Designing a nanobody against a DUF2513 domain-containing protein

The target is a DUF2513 domain-containing protein from Negativicutes.

Target sequence: MKRNLDLIRNMLLLIEANDKPSGMDSSAFTGLNPDSDIIDYHLYLLADSGYIDYLEVNTIGHFYPQIIVNWMTNAGCDYLDAVRSASIWETTKDKLSAVGGQASLDIVKAVAEHLALSVLGI

Starting nanobody, numbered sequentially along the chain: QVQLQESGGGLVQAGGSLRLSCAASGSISDSFFTGWYRQAPGKQRELVAAIIVGDYIYYANSVKGRFTISRDNAANTVYLQMNSLKPEDTAVYYCNVETVLRGLDFADYWGQGTQVTVSS

The predicted pose of the binder on its target:
Amino acid sequence: MKRNLDLIRNMLLLIEANDKPSGMDSSAFTGLNPDSDIIDYHLYLLADSGYIDYLEVNTIGHFYPQIIVNWMTNAGCDYLDAVRSASIWETTKDKLSAVGGQASLDIVKAVAEHLALSVLGI
Amino acid sequence: QVQLQESGGGLVQAGGSLRLSCAASGSISDSFFTGWYRQAPGKQRELVAAIIVGDYIYYANSVKGRFTISRDNAANTVYLQMNSLKPEDTAVYYCNVETVLRGLDFADYWGQGTQVTVSS
């Protein structure tokens, strides 16, 4: 399963919008994608990247571990801040399209931050 | 305005090596994108290798393990080391530098190209 960069960004936005994010599981994200395996995989990616603090539940019969969100970490906040602007986000995706969309989240963040600095004139 | 000048192209036998250089008239250390494209006759221009902001390096699948891109910021020069050359690598190679300006405006600079010909 490939990383969906739009889904990662939208999941972080949804977590941020929740005043009490503790307890969010795959069901909280069905509006973004109805396939729970896709959501569970991306929750795992957020956890593995250190973008969320979480509880992992050992779940028999699931393809991916069940991740329950506690809160977004500082690293998650920094990533989301870098990719928040729609214009920066669309430009970031456009400029990375030539590299096949397999750029690591660190590269996505670095590109978005560089573009954000250009908007500020720094 | 940044001006780019490629050099190092030529005729080489299959299995041989060439090193392309791209000298820039100004600093390229803060470039958003620095890369090499190639265009064979009758084909579309394709990205071969690039250095992206944050020092991320890209290679096209057709050249991975054979080509190496590097940059010397003090010399304002980008290199493409091409090893194990194949007749399919025959093309005009172009240096490209892209910088981001204020407000997400981009400046896009190209060299004139250097011919690489690989004989069997």
């Amino acid at each position: 399963m490939k990383r969906n960069l739009d889904l990662i960004r939208n999941m972080l936005l949804l977590i941020e919008a929740n005043d009490k994010p503790s307890g969010m599981d795959s069901s909280a994200f069905t509006g973004l994608n109805p396939d729970s395996d896709i959501i569970d995989y991306h929750l795992y990616l957020l956890a593995d990247s250190g973008y969320i603090d979480y509880l992992e539940v050992n779940t028999i019969g699931h393809f991916y571990p069940q991740i329950i969100v506690n809160w977004m970490t500082n690293a998650g906040c920094d990533y989301l801040d870098a990719v928040r602007s729609a214009s920066i986000w669309e430009t970031t995706k456009d400029k990375l399209s030539a590299v096949g969309g397999q750029a690591s989240l660190d590269i996505v963040k670095a590109v978005a931050e560089h573009l954000a600095l250009s908007v500020l004139g720094i | 305005q940044v001006q780019l000048q490629e050099s190092g192209g030529g005729l080489v036998q299959a299995g041989g090596s060439l090193r392309l250089s791209c000298a820039a008239s100004g600093s390229i250390s803060d470039s958003f994108f620095t890369g090499w494209y190639r265009q064979a006759p009758g084909k579309q221009r394709e990205l071969v290798a690039a250095i992206i902001v944050g020092d991320y390096i890209y290679y096209a699948n057709s050249v991975k393990g054979r080509f190496t891109i590097s940059r010397d910021n003090a010399a304002n020069t980008v290199y493409l080391q091409m090893n194990s050359l194949k007749p399919e690598d025959t093309a005009v190679y172009y240096c490209n530098v892209e910088t981001v300006l204020r407000g997400l405006d981009f400046a896009d600079y190209w060299g004139q190209g250097t011919q690489v010909t690989v004989s069997s």

Every structure and every change in binding described here is predicted, not measured.

1. The nanobody's Glu98, in CDR3, forms a salt bridge with target Lys95. Would aspartate in place of Glu98 mature affinity? Yes, predicted affinity improves. Asp98 keeps the bridge, while binder Ile52 gains contact with target Ile107, binder Val53 meets target Ala110, and binder Gly103 adds a hydrogen bond to target Ser118. The shorter acid may let the surfaces settle closer. This design becomes the template, the best so far, on which further mutations are made.

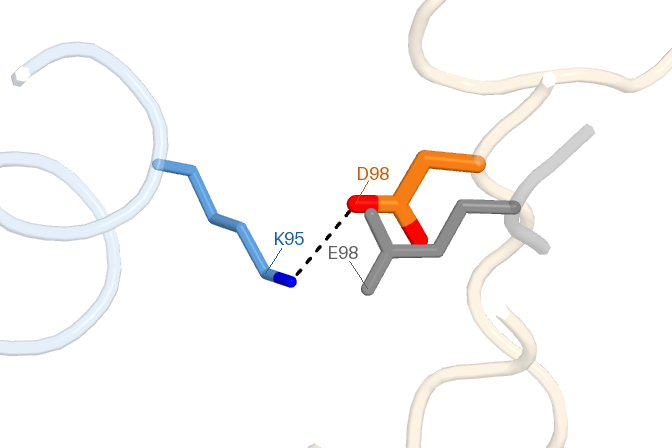
Aspartate in place of Glu98, with the old side chain gray, the new one orange and target Lys95 blue. Each close-up shows one of several predicted models, with close polar atoms joined by dashes; the text counts only contacts that most of the models share.

2. Tyr58, in CDR2, rests against target Val99 and Gln102, and Leu101, in CDR3, grazes target Ser118. Is a design with arginine in place of Tyr58 and tyrosine in place of Leu101 better, worse or the same as the template? Predicted binding is far worse. No reliable bound structure emerges, and either mutation could be responsible.

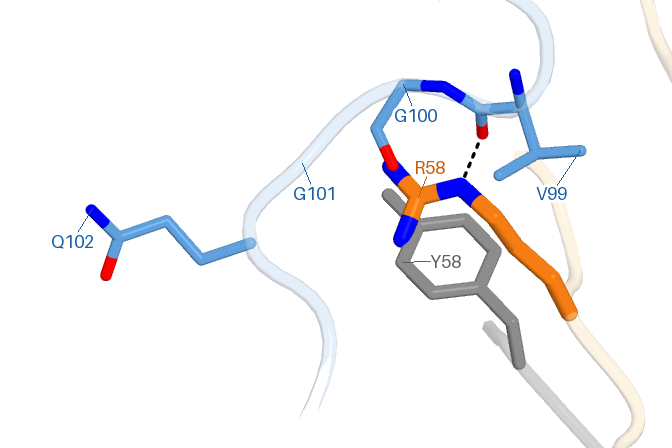
Arginine in place of Tyr58, beside target Val99 through Gln102.

3. How would you classify arginine in place of Tyr58 alone, at the same contact with target Val99 and Gln102: affinity-enhancing, affinity-reducing or neutral? It is predicted to be strongly affinity-reducing, again without a dependable pose. This mutation is enough to account for the previous loss. A flexible, charged side chain probably cannot replace the ring's packing against valine.

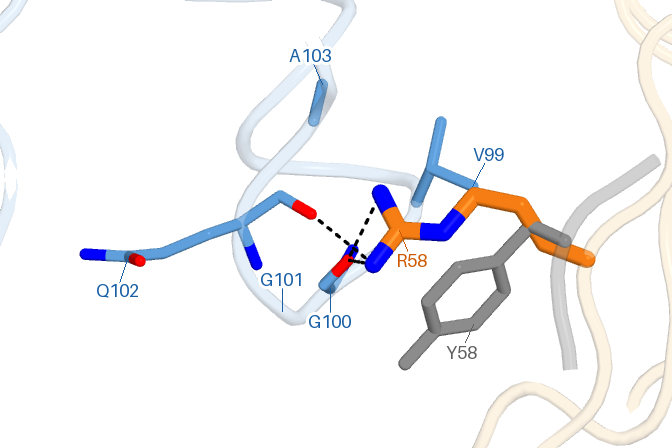
Arginine in place of Tyr58, beside target Val99 through Ala103.

4. Tyr56, in CDR2, lies against target Asp106, Ile107 and Ala110. Leu104, in CDR3, touches target Ser87, Thr91, Leu115 and Val119. Would arginine in place of Tyr56 with valine in place of Leu104 mature affinity? No, predicted affinity erodes sharply, and the nanobody cannot be placed with confidence. Both mutations plausibly cost nonpolar packing, but their effects cannot be separated.

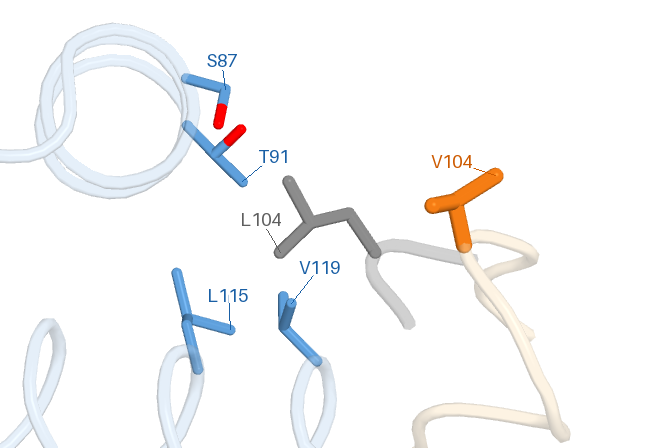
Valine in place of Leu104, overlaid on the template's pose among target Ser87, Thr91, Leu115 and Val119.

5. Arg102, in CDR3, only brushes target Ser118. Is serine in place of Arg102, again with valine in place of Leu104, better, worse or the same for binding? The prediction is far worse, with no trustworthy pose. Suspicion falls on the recurring valine, which may be too short to reach target Leu115 and Val119.

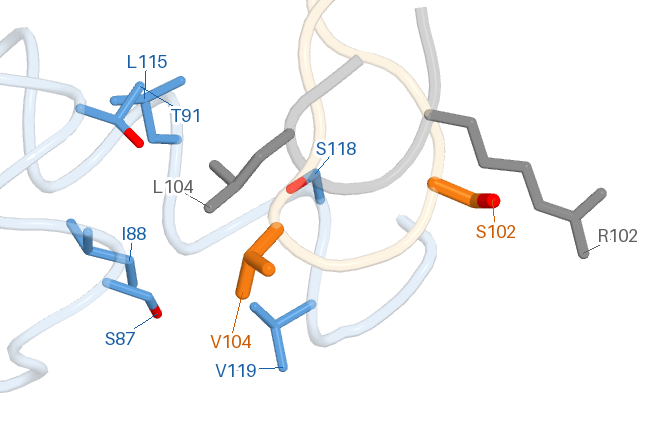
Valine in place of Leu104 and serine in place of Arg102, near target Thr91, Leu115, Ser118 and Val119.

6. Gly103, in CDR3, hydrogen-bonds through its backbone to target Ser118. Does valine in place of Gly103 enhance affinity, reduce it or leave it alone? It greatly reduces predicted affinity and leaves the binding mode uncertain. Glycine likely permits a bend or a close approach to the target helix that a branched side chain obstructs.

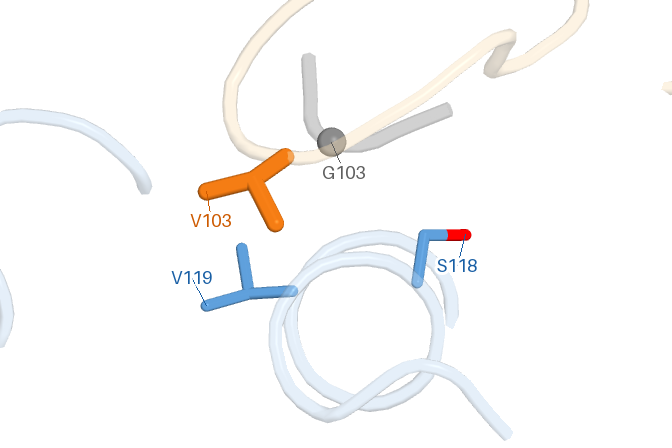
Valine in place of Gly103, beside target Ser118 and Val119.

7. Phe32, in CDR1, sits against target Lys95, Val111 and His114. Would tyrosine in place of Phe32, with phenylalanine in place of Gly103 beside target Ser118, mature affinity? No, computed affinity falls steeply, and no convincing complex forms. Losing the glycine may suffice, though burying a new hydroxyl could also be costly.

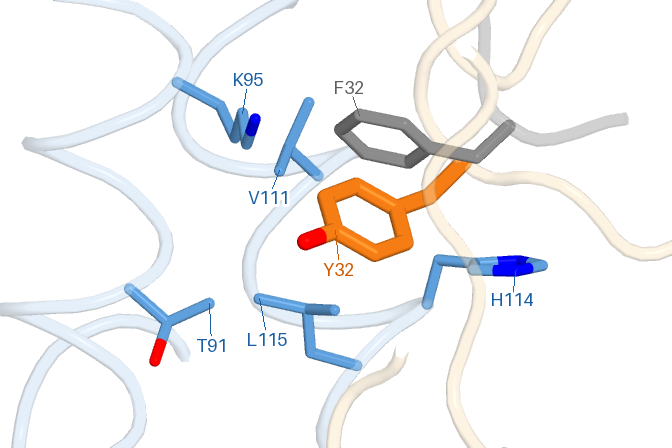
Tyrosine in place of Phe32, near target Lys95, Val111, His114 and Leu115.

8. Alanine in place of Tyr56 changes the contact with target Asp106, Ile107 and Ala110, and alanine in place of Gly103 adds a methyl group beside target Ser118. Is this design better, worse or the same? It is predicted to bind far worse, with no settled pose. Even a methyl may be too much at binder position 103, but the missing ring is an equally plausible cause.

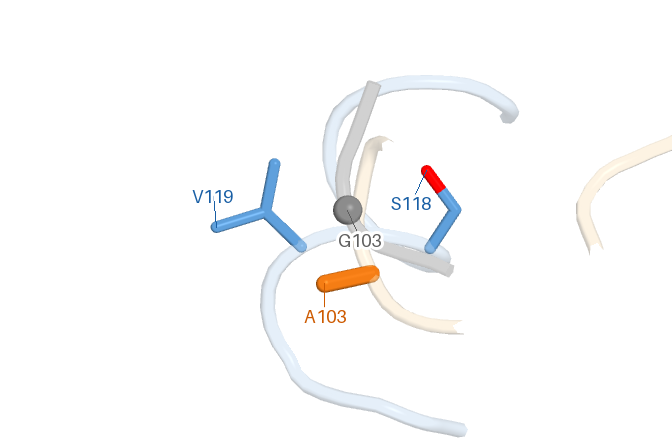
Alanine in place of Gly103, beside target Ser118 and Val119.

9. Ile52, in CDR2, touches target Ile107, and binder Arg102 skims target Ser118. How would you classify tyrosine in place of Ile52 with serine in place of Arg102? The pair is predicted to enhance affinity. Tyr52 keeps target Ile107 and reaches target Leu96, Ser102 remains peripheral, and binder Leu104 loses contact with target Ser87. The ring may cover more hydrophobic surface, although neither mutation is tested alone. Serine's acceptance here also points toward valine as the problem in design 5. Both mutations enter the template.

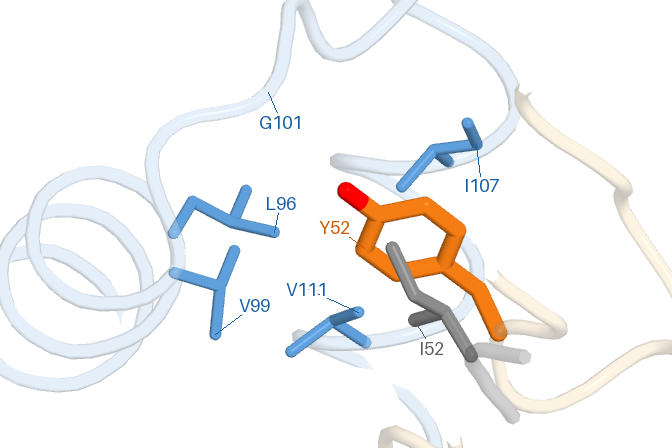
Tyrosine in place of Ile52, near target Leu96, Val99, Ile107 and Val111.

10. In this template, binder Tyr58 rests on target Gly101. Would lysine in place of Tyr58 mature affinity? No, predicted affinity erodes severely, and the pose becomes unreliable. As with arginine, a flexible, positive side chain seems a poor substitute for a flat ring against this target loop.

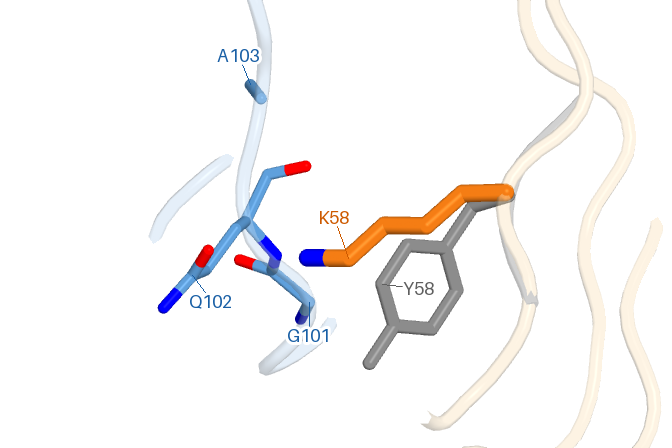
Lysine in place of Tyr58, overlaid on the template's pose beside target Gly101, Gln102 and Ala103.

11. Ile57, in CDR2, has no consistent target contact, while its neighbor Tyr58 meets target Gly101. Is leucine in place of Ile57 with tryptophan in place of Tyr58 better, worse or the same? Predicted binding is better. Trp58 lies against target Val99 and Gln102 and hydrogen-bonds to the latter's backbone, while Leu57 just grazes target Ile107. A broad ring with a hydrogen-bond donor seems to suit the loop, though the leucine may contribute too. The template takes both mutations.

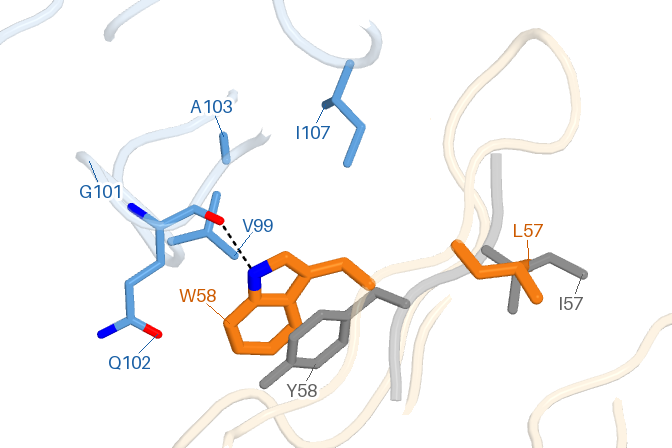
Tryptophan in place of Tyr58 and leucine in place of Ile57, near target Val99, Gly101, Gln102 and Ile107.

12. Binder Phe32 now contacts target Lys95 and His114, and binder Gly103 still bonds to target Ser118. Is arginine in place of Phe32 with alanine in place of Gly103 enhancing, reducing or neutral for affinity? It is strongly reducing in the prediction, with no credible bound arrangement. Arginine could repel target Lys95, but every design lacking the glycine has fared badly, so the blame is uncertain.

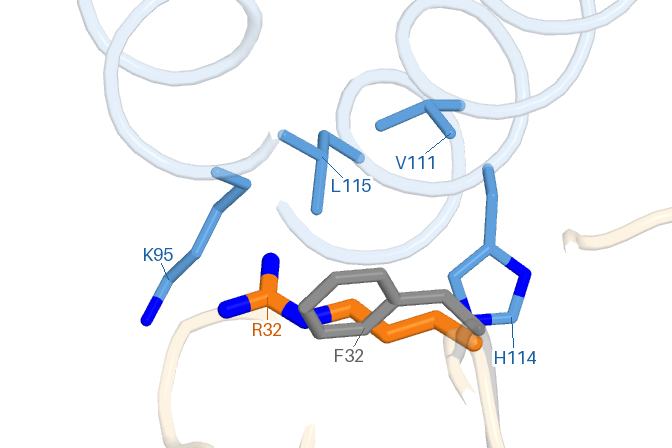
Arginine in place of Phe32, overlaid on the template's pose near target Lys95, Val111, His114 and Leu115.

13. Binder Tyr52 covers target Leu96, Ile107 and Val111, and binder Leu104 meets target Thr91, Leu115 and Val119. Would histidine in place of Tyr52 with glutamine in place of Leu104 mature affinity? No, modelled affinity drops a long way, and the complex is poorly defined. Each mutation brings a more polar group to a largely hydrophobic patch, so either could explain the loss.

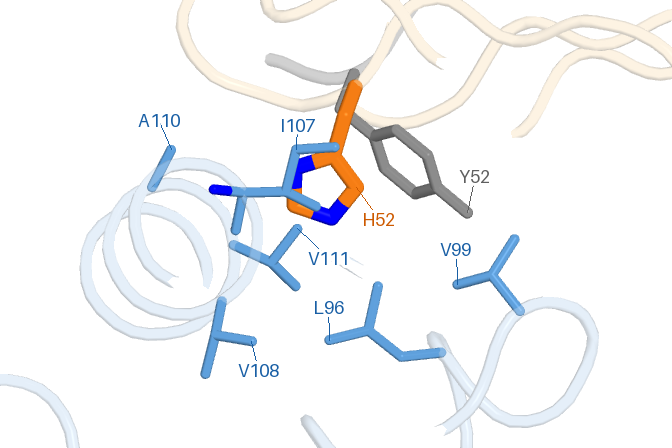
Histidine in place of Tyr52, overlaid on the template's pose near target Leu96, Val99, Ile107 and Val111.

14. Binder Tyr56 still lies along target Asp106, Ile107 and Ala110. Is tryptophan in place of Tyr56 better, worse or the same? Predicted binding is far worse. Without a reliable pose, the contacts cannot explain why. The larger ring may not fit against the helix, or tyrosine's hydroxyl may matter.

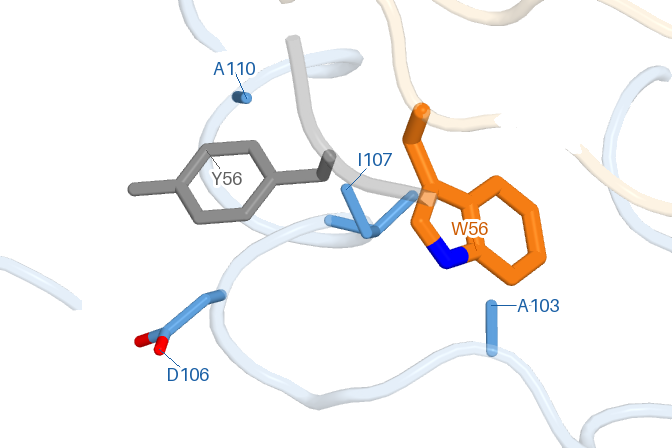
Tryptophan in place of Tyr56, near target Ala103, Asp106, Ile107 and Ala110.

15. In CDR3, Leu104 touches target Thr91, Leu115 and Val119, and Phe106 touches target Thr91, Lys95 and Leu115. How would you classify asparagine in place of Leu104 with histidine in place of Phe106? The design is predicted to be heavily affinity-reducing and has no clear docking position. These more polar side chains probably weaken the hydrophobic cluster around target Leu115, though their separate effects are unknown.

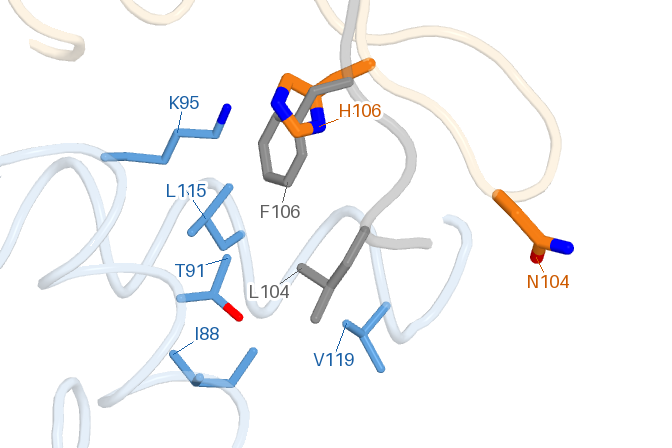
Asparagine in place of Leu104 and histidine in place of Phe106, overlaid on the template's pose near target Thr91, Lys95, Leu115 and Val119.

The best overall is design 11, which carries Tyr52, Leu57, Trp58, Asp98 and Ser102. It is predicted to bind far better than the starting nanobody, with a confidently modelled interface.

Final sequence: QVQLQESGGGLVQAGGSLRLSCAASGSISDSFFTGWYRQAPGKQRELVAAIYVGDYLWYANSVKGRFTISRDNAANTVYLQMNSLKPEDTAVYYCNVDTVLSGLDFADYWGQGTQVTVSS

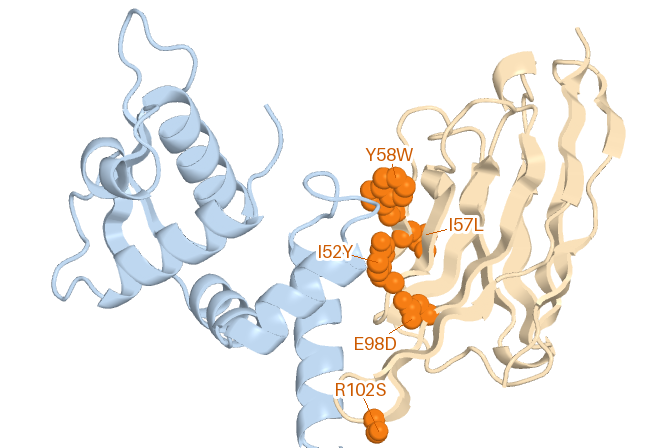
The final complex, with the target pale blue, the nanobody pale orange and side chains that differ from the start as orange spheres.

The predictions favor a binder that covers the target's hydrophobic helical surface and adds a few well-placed polar contacts. In CDR2, that means Tyr52 against target Leu96, Ile107 and Val111, a compact Val53 by target Ala110, Tyr56 along target Asp106 and Ile107, and Trp58 on the target loop at Val99 and Gln102. CDR1 supplies the ring of Phe32 against target Lys95 and His114. In CDR3, they favor the short acid Asp98 for target Lys95, Gly103 for backbone bonding to target Ser118, and nonpolar Val100, Leu104 and Phe106 around target Leu115.

The clearest things to avoid in the binder, according to the predictions, are arginine or lysine at 58, tryptophan at 56 and valine at 103. Paired mutations also argue, less directly, against other replacements of Gly103, Tyr56 or Phe32, a shorter or polar residue at 104, and histidine at 52 or 106.